# Editing a nanobody against a DinB superfamily protein

The target is a DinB superfamily protein: MDRKSIIQQYWQFAAEKEGWYPPYADALRDVDASLASWRPEGAAANTIWETVAHVIYFKERLIRRIKGFADQPLSGNDETFVVKGSGEAAWQDAVAKLFDTHRTLGRLLQDMEDGDLDTPAPSEPIGAQFLDLTVHDAYHTGQIIFIRKLKGAWPSHRSFS

The starting nanobody, numbered sequentially like the target: QVQLQESGGGLVQAGESLRLSCAASGGTSSTLVMGWFRQAPGKEREFVASILWSLGYTYAMDFVKGRFTISRDNSKNTLYLQMNSLKPEDTAVYYCAADEKVLGSHTEEDYDYWGQGTQVTVSS

Nothing here is tested at the bench; all structures and effects on binding are a model's predictions.

## Trial 1: I to S at position 51, L to R at 52, Y to F at 57

In the binder's CDR2 loop, I51 grazes target F69, and L52 rests against target I63, R64, K67 and F69. Binder Y57 hydrogen-bonds to target R64 and touches Q72. What follows from changing all three?

The variant is far inferior by the score, and the model cannot place it reliably. An arginine beside the target's R64 and K67 may be repelled, though the other edits could share the blame.

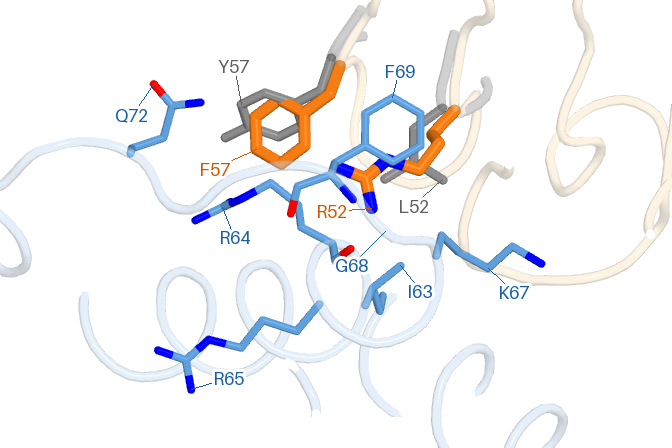
Y to F at position 57 and L to R at 52, overlaid on the earlier pose near target R64, K67 and F69, with old side chains gray, new ones orange and target residues blue. These views use one predicted model apiece and draw its polar contacts as dashes; only those that persist from model to model count as bonds in the text.

## Trial 2: S to L at position 50, L to K at 103, G to A at 104

Binder S50 brushes target F69. In CDR3, L103 lies against target D116 and T119, while the G104 backbone hydrogen-bonds to target I66 and K67. How do these replacements fare?

They are expected to reduce affinity sharply, and no dependable pose emerges. Lysine could in principle pair with target D116, but any such benefit is invisible in this combination.

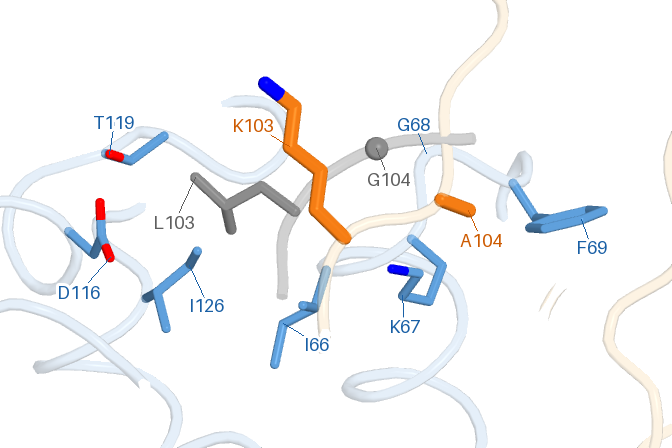
L to K at position 103 and G to A at 104, overlaid on the earlier pose near target I66, K67 and D116.

## Trial 3: I to F at position 51, L to S at 52, S to F at 105

Binder I51 and L52 both reach target F69, with L52 also covering I63, R64 and K67. Binder S105 makes two hydrogen bonds to the target's K67 backbone. What does redistributing the bulk do?

The modelled interaction gets much weaker, leaving the pose uncertain. Serine at 52 probably covers less nonpolar surface, and phenylalanine at 105 cannot supply a side-chain hydrogen bond; neither effect is isolated.

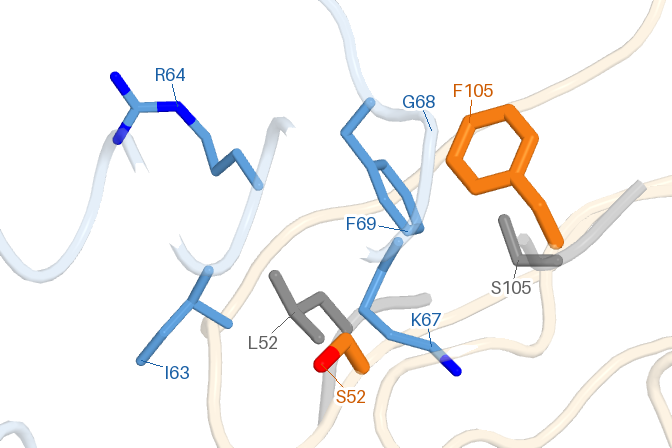
S to F at position 105 and L to S at 52, overlaid on the earlier pose near target K67 and F69.

## Trial 4: L to D at position 55

Binder L55, in CDR2, leans on E60 and I63 of a target helix. How does an acid behave here?

The score is essentially unchanged, and the starting design remains the current lead. D55 forms a salt bridge with target R64 but sits near the like-charged E60, so attraction and repulsion may cancel. Binder Y57 trades its hydrogen bond to target R64 for one to the A70 backbone and meets F69, while binder S30 gains a bond to target T104.

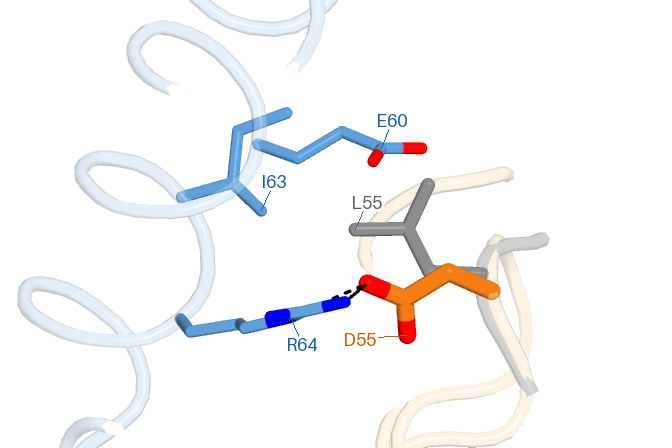
L to D at position 55, beside target E60, I63 and R64.

## Trial 5: L to M at position 55, L to E at 103, H to L at 106

Binder L55 contacts target E60 and I63, binder L103 contacts target D116 and T119, and binder H106 skims target G68. What is their combined replacement worth?

It is computed to be highly unfavorable, with no trustworthy placement. Glutamate at 103 would bring negative charge toward target D116, one plausible cause among three edits.

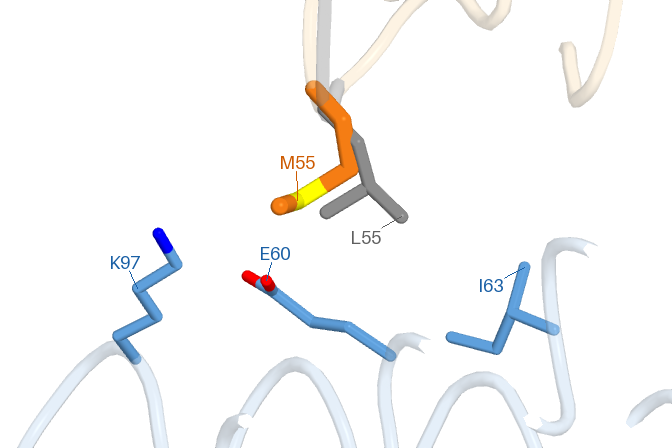
L to M at position 55, overlaid on the earlier pose near target E60 and I63.

## Trial 6: Y to F at position 59

Binder Y59, in CDR2, sits against F69 in a target loop. Does its hydroxyl matter?

Removing it is expected to reduce affinity greatly, and the pose becomes unreliable. The contacts do not explain this, since Y59 shows no hydrogen bond to the target.

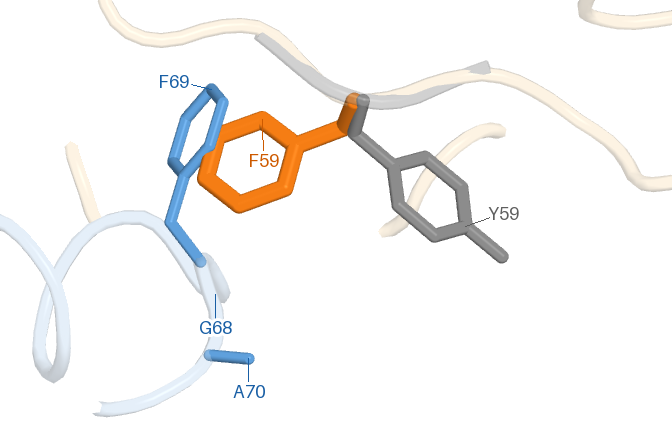
Y to F at position 59, overlaid on the earlier pose near target F69.

## Trial 7: L to I at position 55, Y to W at 59, S to N at 105

Binder L55 touches target E60 and I63, binder Y59 touches target F69, and binder S105 bonds to the target's K67 backbone. What happens when each keeps its broad chemical class?

The modelled interaction weakens greatly. The pose shifts: I55 retains only target I63, W59 still meets F69, and N105 scarcely reaches K67. The hydrogen bonds from position 105 vanish, as does binder Y57's bond to target R64, which may account for the decline.

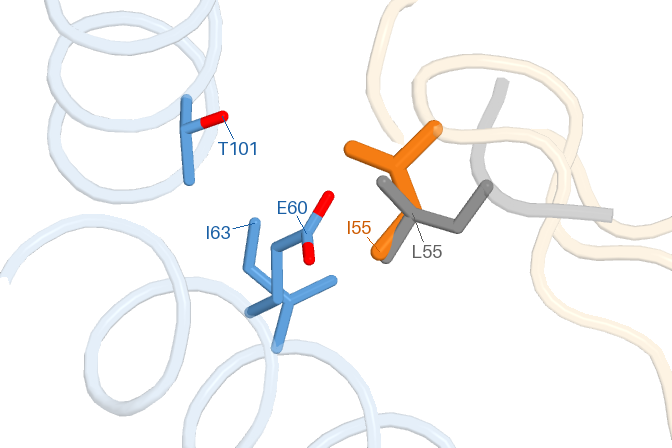
L to I at position 55, near target E60, I63 and T101.

## Trial 8: S to R at position 50

Binder S50 has only a glancing contact with target F69. What does a long, positive side chain do there?

By the score it is far inferior, and the model settles on no convincing complex. Leucine here also belongs to a poorly scoring variant, so room may be limited, although the contacts cannot confirm it.

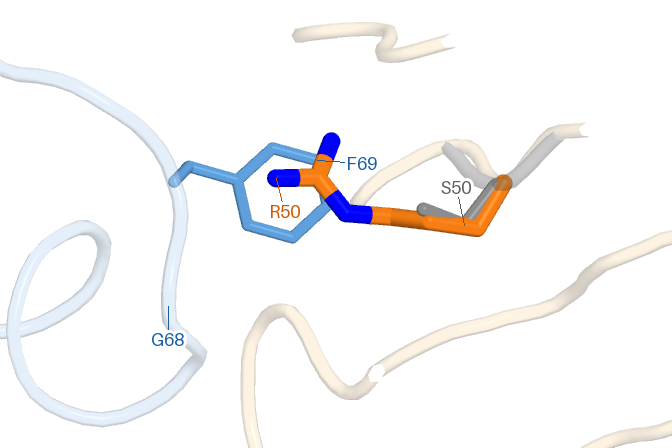
S to R at position 50, overlaid on the earlier pose near target G68 and F69.

## Trial 9: L to F at position 32, L to R at 55, Y to T at 59

Binder L32, in CDR1, rests on target T104 and L108. Binder L55 meets target E60 and I63, and binder Y59 meets target F69. How does this trio of edits compare?

It is computed to be strongly unfavorable, without a credible pose. Position 59 is already sensitive to losing a hydroxyl, so losing the ring is a reasonable suspect, but not a proven one.

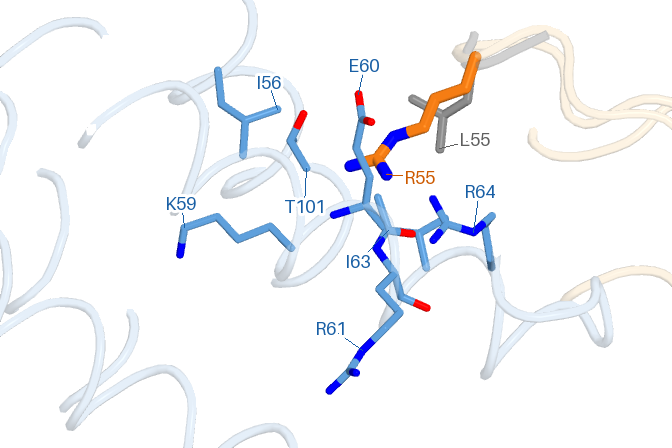
L to R at position 55, overlaid on the earlier pose near target E60, I63 and R64.

## Trial 10: L to N at position 32

Binder L32 covers T104 and L108 on a target helix. What changes with a polar residue of similar size?

The modelled interaction gets weaker. N32 holds no consistent contact with the target, probably because an amide is a poor partner for the nonpolar L108.

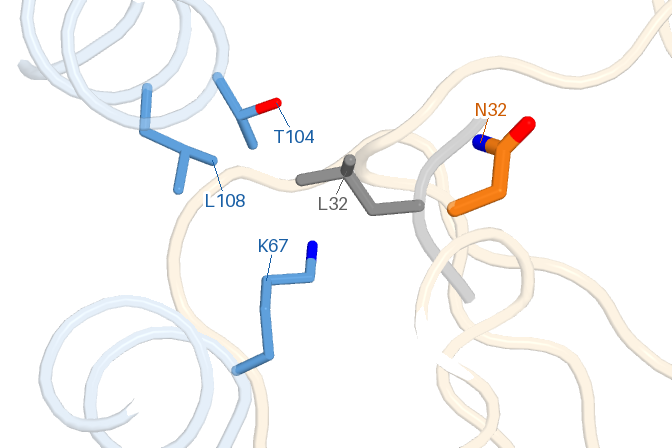
L to N at position 32, near target K67, T104 and L108.

## Trial 11: G to N at position 104

Binder G104 uses its backbone to hydrogen-bond with target I66 and K67, where a helix gives way to a loop. What does adding a side chain do?

This edit is expected to enhance affinity, and the variant becomes the current lead. N104 makes backbone-to-backbone bonds with target I66 and G68 and nestles against K67, while binder H106 closes onto target G68. Asparagine tolerates some backbone shapes otherwise typical of glycine, so it may preserve the turn while adding contact.

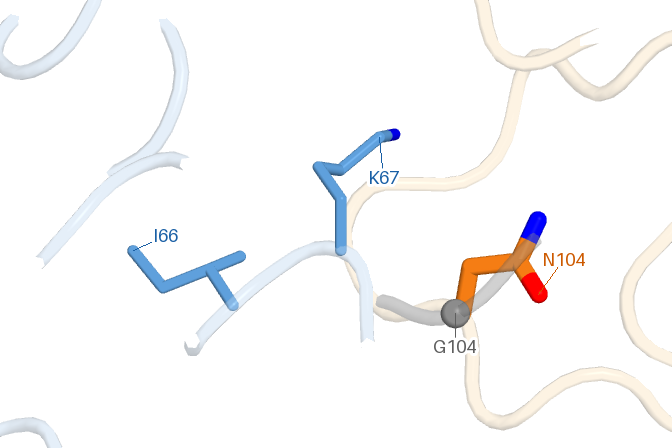
G to N at position 104, beside target I66 and K67.

## Trial 12: L to Y at position 55, T to Y at 58, N to E at 104

In the current lead, L55 lies by target E60 and I63, T58 grazes target F69, and N104 engages target I66, K67 and G68. What do two rings and an acid bring?

The result is far inferior by the score and has no reliable pose. Glutamate, like the earlier alanine, may suit the turn at 104 poorly, but both come with other edits.

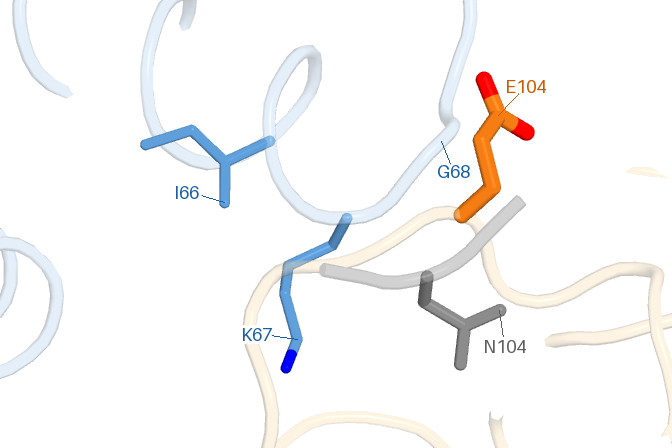
N to E at position 104, overlaid on the earlier pose near target I66, K67 and G68.

## Trial 13: L to K at position 52

Binder L52 now contacts target R64, K67 and F69. How does lysine fit among them?

It is computed to be very unfavorable, and the placement is doubtful. A positive charge between two positive target residues is the likely problem, consistent with arginine in trial 1.

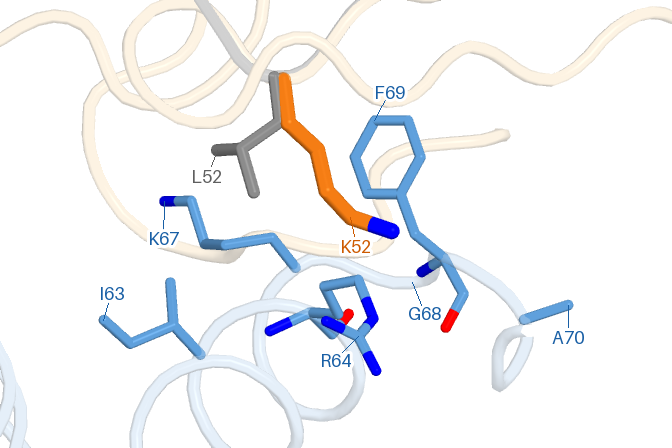
L to K at position 52, overlaid on the earlier pose near target R64, K67 and F69.

## Trial 14: L to I at position 52

Binder L52 presents a branched hydrocarbon to target R64, K67 and F69. Does the branch point matter?

Moving it makes the modelled interaction much weaker. I52 touches the same three residues, and binder L103 gains target I66. However, binder D99 loses its salt bridge to target K67, and binder N104 and H106 lose their contacts with target G68. Shape at 52 seems to influence how CDR3 seats.

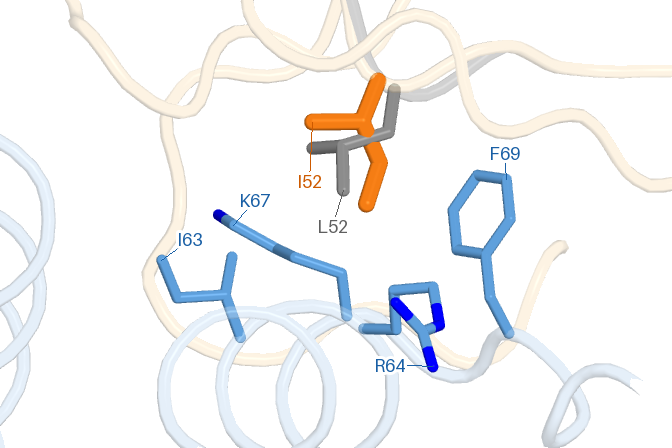
L to I at position 52, among target I63, R64, K67 and F69.

## Trial 15: V to Y at position 33, L to F at 52, Y to D at 57

Binder V33, in CDR1, and L52 both press against target K67 and F69. Binder L52 also meets target R64, to which Y57 hydrogen-bonds. What comes of two new rings and an acid in place of a third?

Affinity is expected to fall steeply, and no pose is secure. Tyrosine at 33 may crowd target K67, or the ring at 57 may be missed; this trial cannot judge phenylalanine at 52 separately.

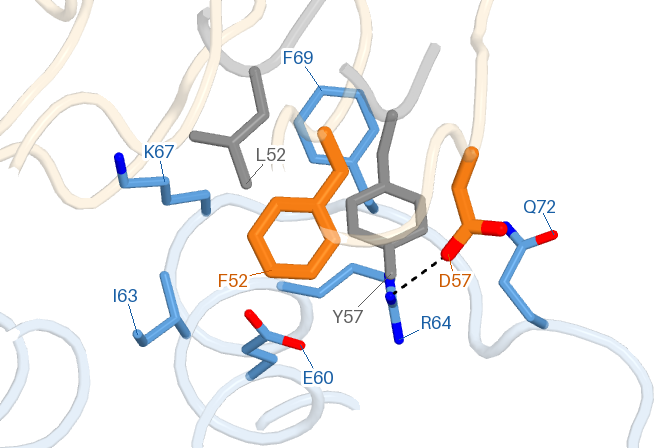
Y to D at position 57 and L to F at 52, near target E60, R64, K67 and F69.

## Trial 16: L to F at position 52, T to V at 58, L to F at 103

Binder L52 touches target R64, K67 and F69, binder T58 brushes target F69, and binder L103 touches target D116 and T119. How does a more hydrophobic set perform?

It is superior by the score, and all three edits pass into the current lead. F52 spans target I63, K67, F69 and T104; F103 adds I66 and I126 to its neighbors; V58 remains peripheral. Binder Y57 switches its hydrogen bond from target R64 to E60, binder T31 reaches target R107, and binder L55 loses its contacts.

Broader nonpolar coverage probably helps, though no edit earns individual credit. Since F52 is accommodated here, trial 15's loss more likely involves its companions.

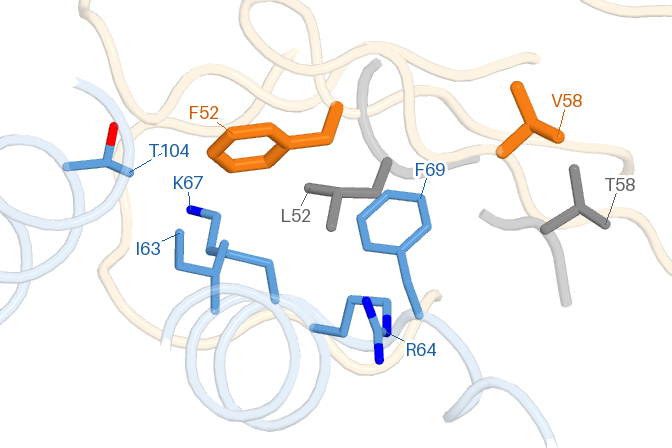
L to F at position 52 and T to V at 58, near target I63, K67, F69 and T104.

## Trial 17: D to Q at position 99

Binder D99, in CDR3, forms a salt bridge with target K67. What is the effect of a neutral amide?

The edit is computed to be severely unfavorable, leaving no dependable pose. Glutamine is longer and uncharged, so losing the salt bridge is the likely cause.

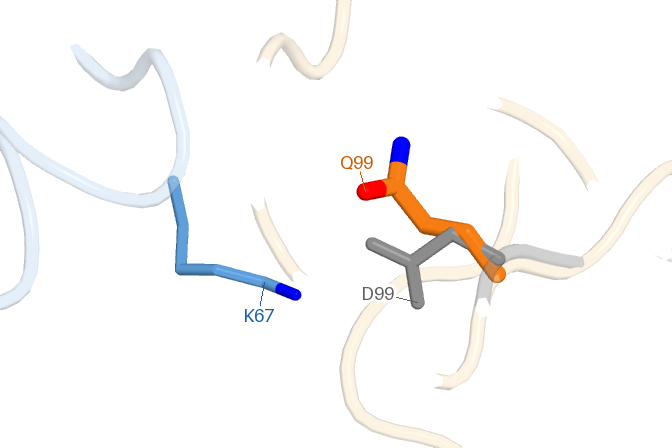
D to Q at position 99, overlaid on the earlier pose beside target K67.

## The resulting design

The best design comes from trial 16 and carries L to F at position 52, T to V at 58, L to F at 103 and G to N at 104. It is far superior to the start by the score, and its interface is predicted with confidence.

Its sequence is: QVQLQESGGGLVQAGESLRLSCAASGGTSSTLVMGWFRQAPGKEREFVASIFWSLGYVYAMDFVKGRFTISRDNSKNTLYLQMNSLKPEDTAVYYCAADEKVFNSHTEEDYDYWGQGTQVTVSS

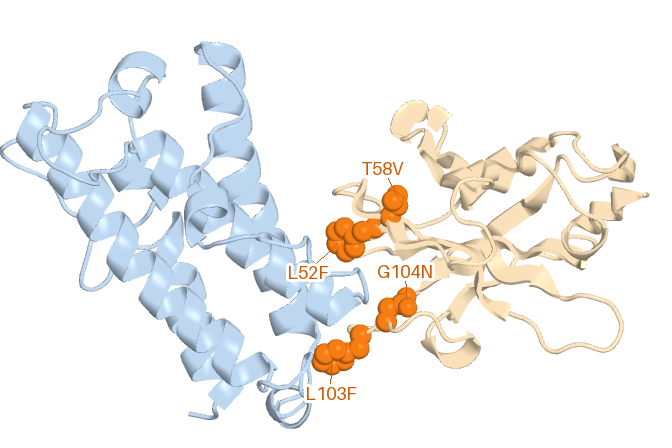
The whole final complex, with the target pale blue, the binder pale orange and side chains that differ from the start as orange spheres.

## What this target wants from a binder

The predictions favor a binder built around target K67 and F69. Binder D99 supplies an acid for K67, the backbones of binder T31, K101 and V102 hydrogen-bond to it, and binder V33 and F52 flank both residues. Asparagine at binder 104 pairs its backbone with target I66 and G68, supported by binder H106.

Phenylalanines at binder 52 and 103 are favored as part of a set with V58, covering nonpolar surface around target I63 and around I66 and I126, respectively. Tyrosine is preferred at 59, while binder Y57 offers a ring and a hydrogen bond to target E60. In the starting design, 55 tolerates an acid and 32 prefers leucine to asparagine, though neither is a main contact in the end.

The predictions argue against positive charge or isoleucine at binder 52, arginine at 50, and removing the charge at 99 or the hydroxyl at 59. Charged residues at 103 are also suspect, though seen only alongside other edits.